# A minibinder on the strand edge of a phage capsid protein

The starting design was a 76-residue minibinder that laid its first strand alongside a strand of its target, a phage capsid protein from Alphaproteobacteria.

Target sequence: MSRTDYQTAVDQIGILEALAAYDPHIAGTPPLGVDTLTSDIDILCCAPDAEAFVADVQRFYGAMSGFRIWQWVSKDRPVIATFRACGWDFEIFASPLPVAEQFGWRHFEMERRLLGLGGDGFKRAILALRRQGLKTEPAFWSALGQEGDAYLGLLTLEQASDTELRAMLEAAGFGAS

Starting binder sequence: SVIDMAEKVLKELEVSADLAVTQYGDLFEVWINKADFARPRSKEEIEEAFKKHGLSGEAIEKGDDWAVYFRPIKRQ

Binder residues L19, V21 and Q23 made backbone hydrogen bonds to the backbones of target V73, Q71 and I69, respectively. Binder A20 rested against target W70 and W72, while D18, in the binder's preceding loop, hydrogen-bonded to target S74. From the binder's first helix, D4 and E7 formed salt bridges with target R77, I3 lay against target Q71 and R77, and E7 and L10 touched target V73.

Nothing here was measured at the bench: structures and binding effects alike were computational predictions. Each variant was built on and compared with the template, meaning the best design up to that point. All substitutions were in the binder.

## 1. A20->P

In the binder's first strand, A20 sat against target W70 and W72. With proline there, the variant scored above the starting design and became the template. P20 touched the same tryptophans, and binder D18 gained a hydrogen bond to the backbone of target V73. The proline ring may have offered the aromatic side chains more surface while steadying the adjacent loop.

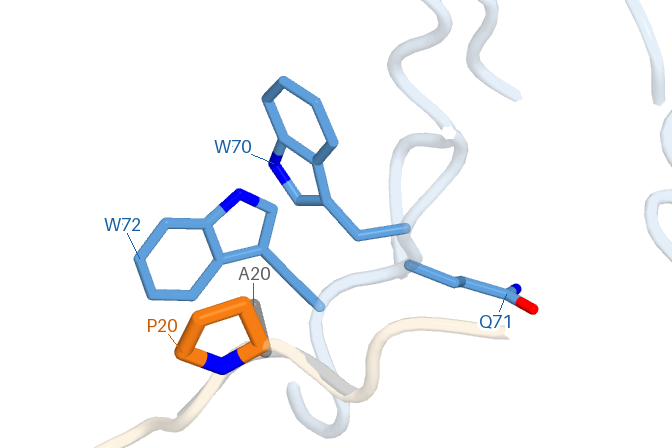
A20->P beside target W70, Q71 and W72, with the old side chain gray, the new one orange and target residues blue. In every panel, a dashed line is a polar contact in that particular model; the text counts only contacts that most of the models share.

## 2. D4->E

Binder D4 formed a salt bridge with target R77, and glutamate kept its charge while adding a methylene. The modelled interaction got much weaker. The binder could no longer be placed reliably, which suggested that negative charge alone was insufficient and that the geometry of the pair mattered.

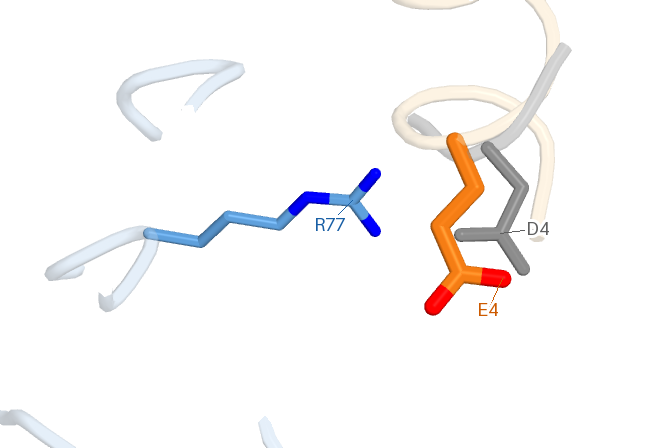
D4->E near target R77, with the variant laid onto the template's pose.

## 3. D18->L/V21->L

Leucines replaced binder D18, which touched target W72 and hydrogen-bonded to V73 and S74, and binder V21, which paired with the backbone of target Q71. This variant scored far below the template and had no dependable docking arrangement. Leucine cannot reproduce aspartate's side-chain hydrogen bonds, and it favors strands less than valine does, so either substitution could have been responsible.

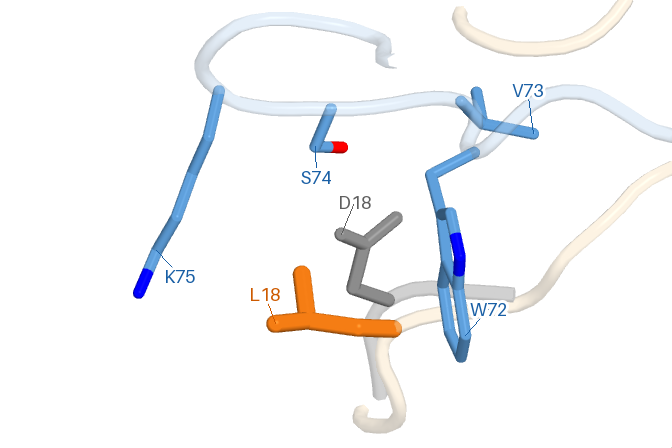
D18->L beside target W72, V73, S74 and K75.

## 4. A17->P

Binder A17 lay in the loop before the first strand and made no lasting contact with the target. Proline left the variant far below the template, with its position on the target uncertain. No direct contact of A17 explained this, although proline may have restricted the loop unfavorably in this particular sequence.

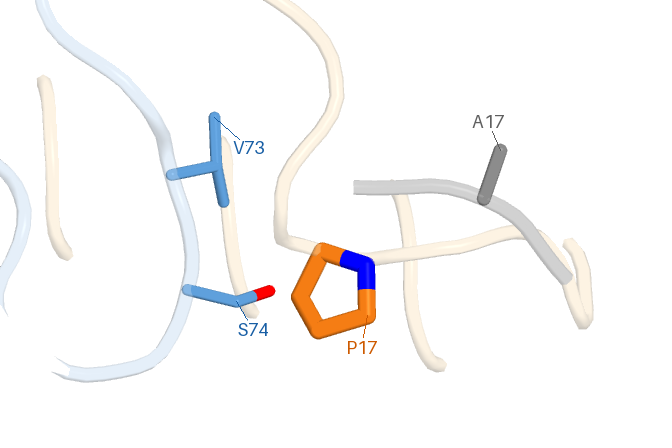
A17->P near target V73 and S74, superimposed on the template's pose.

## 5. D4->A/E7->T

Binder D4 and E7 both paired with target R77, and E7 also touched target V73. Replacing them with alanine and threonine greatly weakened the modelled interaction. No convincing complex emerged, probably because the arginine had lost its acidic partners, though the share of each substitution was unresolved.

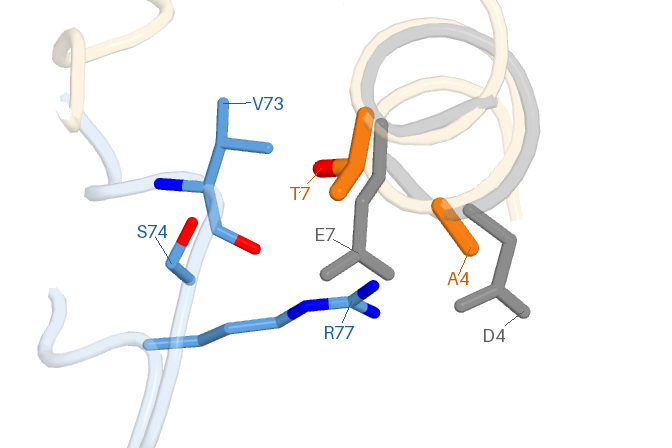
D4->A/E7->T near target V73, S74 and R77, laid onto the template's pose.

## 6. D18->K/Q23->R

Positive charges replaced binder D18, which held the target loop at V73 and S74, and binder Q23, which paired with the backbone of target I69. The result scored far below the template, and its placement was unreliable. Lysine cannot accept hydrogen bonds as aspartate does, and added positive charge may have suited this arginine-bearing site poorly. Neither substitution was tested alone.

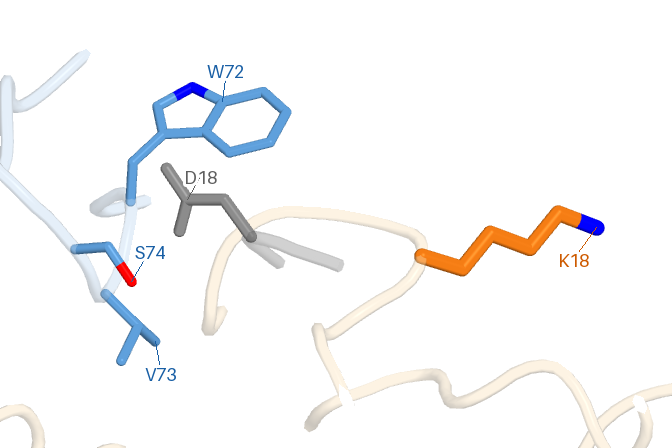
D18->K beside target W72, V73 and S74, superimposed on the template's pose.

## 7. L19->K

Binder L19, at the end of the loop, hydrogen-bonded to target V73 through its backbone. With lysine, the modelled interaction got weaker. K19 kept that bond, so the contacts did not explain the loss; perhaps leucine had helped support the binder's own fold.

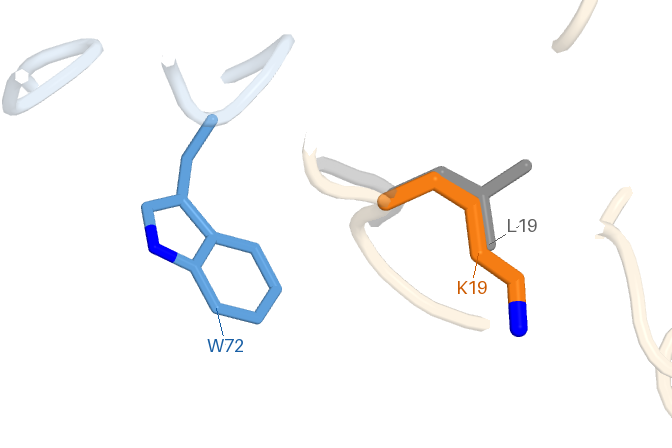
L19->K near target W72.

## 8. L19->Y/V21->M

Binder L19 and V21 paired with the backbones of target V73 and Q71. Tyrosine and methionine in their places scored far below the template, and the prediction settled on no clear binding arrangement. The larger side chains may have disturbed the packing that presented this backbone to the target, but their effects could not be separated.

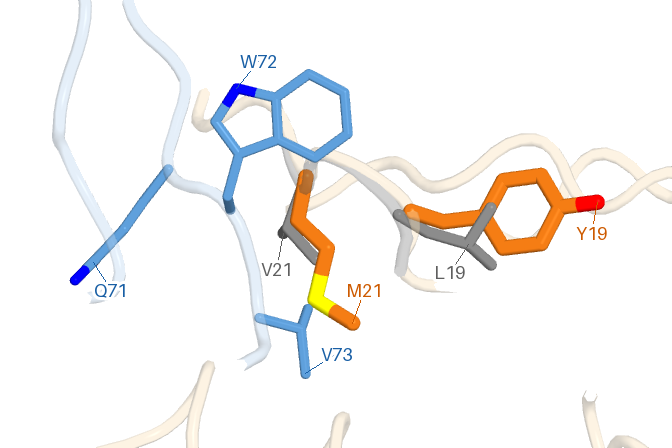
L19->Y/V21->M near target Q71, W72 and V73, laid onto the template's pose.

## 9. Q23->F

Binder Q23 engaged the target only through its backbone bond to I69. Phenylalanine made the modelled interaction stronger, and it joined P20 in the template. F23 kept the bond and added packing against target V54, I69, W70 and Q71. Its ring probably covered a largely nonpolar patch that glutamine had left unused.

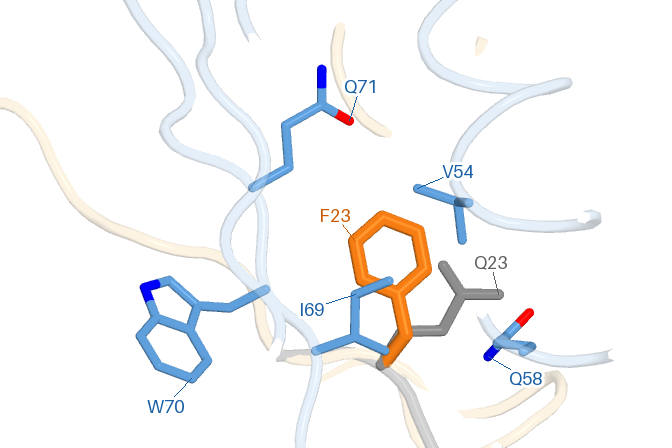
Q23->F among target V54, Q58, I69, W70 and Q71.

## 10. D4->Y

Tyrosine replaced binder D4, a salt-bridge partner of target R77. The variant fell far below the template. Y4 only grazed the arginine, while binder I3 picked up a contact with target V73. That extra packing was apparently a poor exchange for the charged pair.

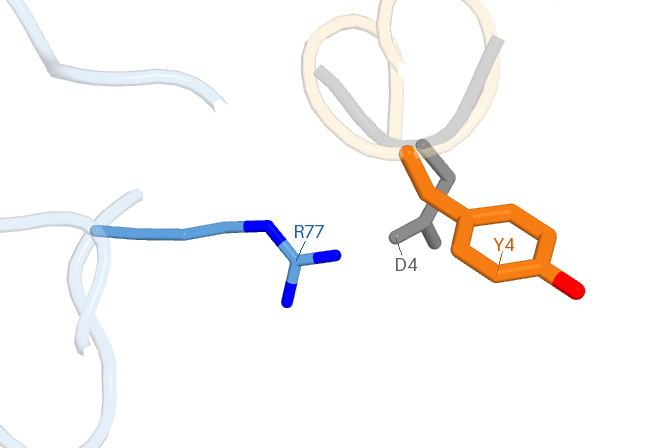
D4->Y near target R77.

## 11. F23->T

Binder F23, lying against target V54, I69, W70 and Q71, was changed to threonine, a small residue that favors strands. The modelled interaction became much weaker. T23 retained the backbone bond to target I69 but none of the packing, supporting the idea that the ring's value lay in the surface it covered.

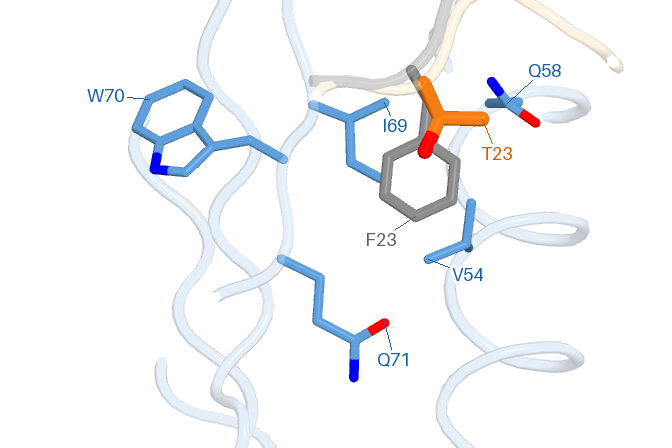
F23->T among target V54, Q58, I69, W70 and Q71.

## 12. A17->P/K62->E

Neither A17 in the binder's loop nor K62 in its third strand had a persistent target contact. With proline and glutamate there, the variant scored above the template, and both substitutions were carried forward. The new residues made no stable target contacts either, leaving the gain unexplained.

A17->P had fared very poorly in variant 4, but it now had both F23 and E62 for company. Its effect may have depended on that background, or the more negative binder may have suited the site. Neither substitution could be credited alone.

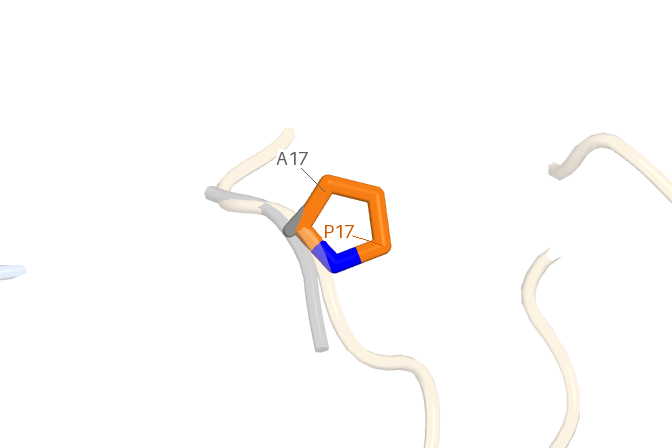
A17->P, with no target residue close enough to be drawn.

## 13. E7->Y

Binder E7 touched target V73 and formed a salt bridge with target R77. Tyrosine scored about level with the template, which therefore kept E7. Y7 lay against target S74 instead, and target V73 gained contact with binder V21 while losing it with binder L10. The new packing may have offset the lost salt bridge, or that bridge may have mattered little while D4 remained.

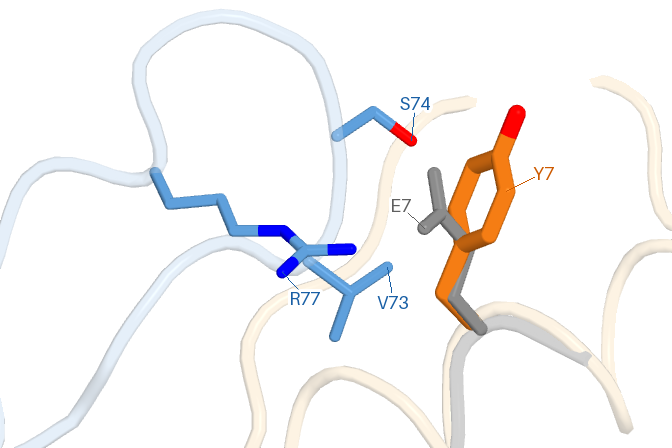
E7->Y beside target V73, S74 and R77.

## 14. F23->W

Tryptophan enlarged the ring at binder F23, which contacted target V54, I69, W70 and Q71. This variant scored below the template. W23 preserved the backbone bond and the packing against target V54, I69 and W70, but lost Q71. The patch seemed to suit the shape of a phenyl ring better than the bulkier indole.

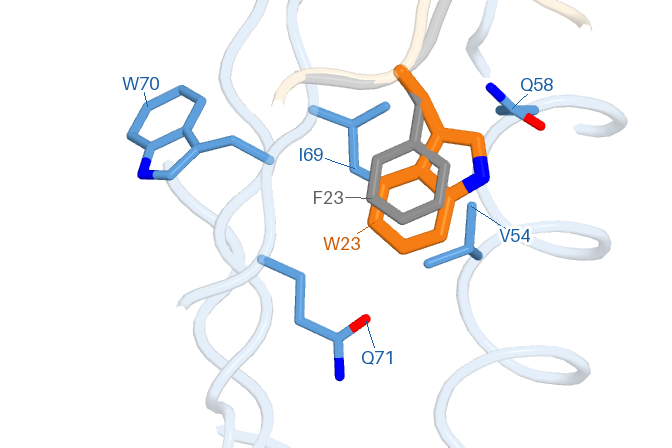
F23->W among target V54, Q58, I69, W70 and Q71.

## 15. D4->Q/E7->W

Glutamine and tryptophan replaced binder D4 and E7, the acidic partners of target R77, of which E7 also touched target V73. The modelled interaction weakened. Q4 hydrogen-bonded to the arginine, W7 rested on target V73 and S74, and binder V21 again took over from L10 against target V73. Since an aromatic residue had been tolerated at position 7, losing the charge at position 4 was the likelier cause, though this was not isolated.

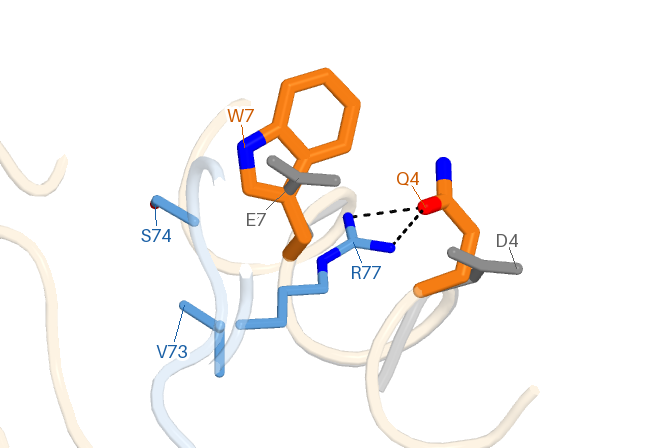
D4->Q/E7->W beside target V73, S74 and R77.

## 16. F23->G

Glycine removed the side chain with which binder F23 covered target V54, I69, W70 and Q71. The variant scored far below the template and could not be positioned with confidence. Besides giving up the packing, glycine probably loosened the strand where it paired with target I69.

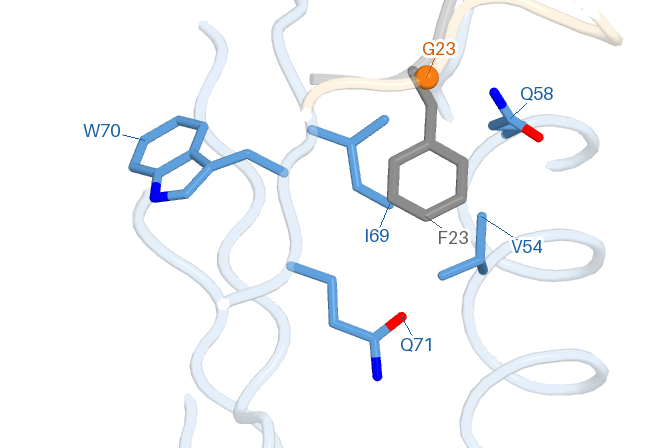
F23->G near target V54, Q58, I69, W70 and Q71, laid onto the template's pose.

## The final design and what the target favored

The best design was variant 12, carrying A17->P/A20->P/Q23->F/K62->E. It scored far above the starting design, and its interface was predicted with confidence.

Final binder sequence: SVIDMAEKVLKELEVSPDLPVTFYGDLFEVWINKADFARPRSKEEIEEAFKKHGLSGEAIEEGDDWAVYFRPIKRQ

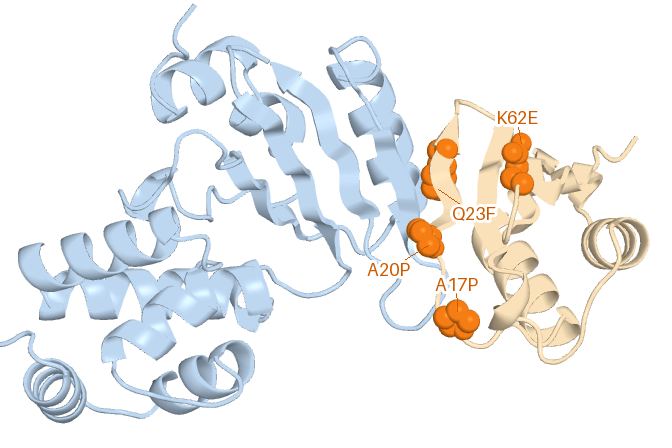
The whole final complex, with the target pale blue, the binder pale orange and the side chains that differ from the start as orange spheres.

The predictions favored a binder that paired its backbone at positions 19, 21 and 23 with target V73, Q71 and I69, and added well-fitted nonpolar surface alongside. Proline at binder position 20 suited target W70 and W72. At position 23, phenylalanine was the best residue tried for the patch around target V54, I69 and W70; tryptophan did less well, and threonine and glycine far less well.

Among the polar contacts, the predictions favored aspartate at binder position 4, facing target R77, where even glutamate was a poor replacement. Position 7 was more forgiving and accepted tyrosine. Binder D18, which hydrogen-bonded to the target loop, and V21 also looked worth keeping, although they were changed only alongside other residues. Binder I3 and L10 supplied packing but were never varied, and P17 and E62 were favored as a pair in the presence of F23.

The modelled results argued against removing the short acid opposite target R77, shrinking the side chain at binder position 23, or putting positive charge along the pairing segment. They also counselled care at binder positions 17 and 19, where substitutions weakened predicted binding even though the original side chains made no steady contact with the target.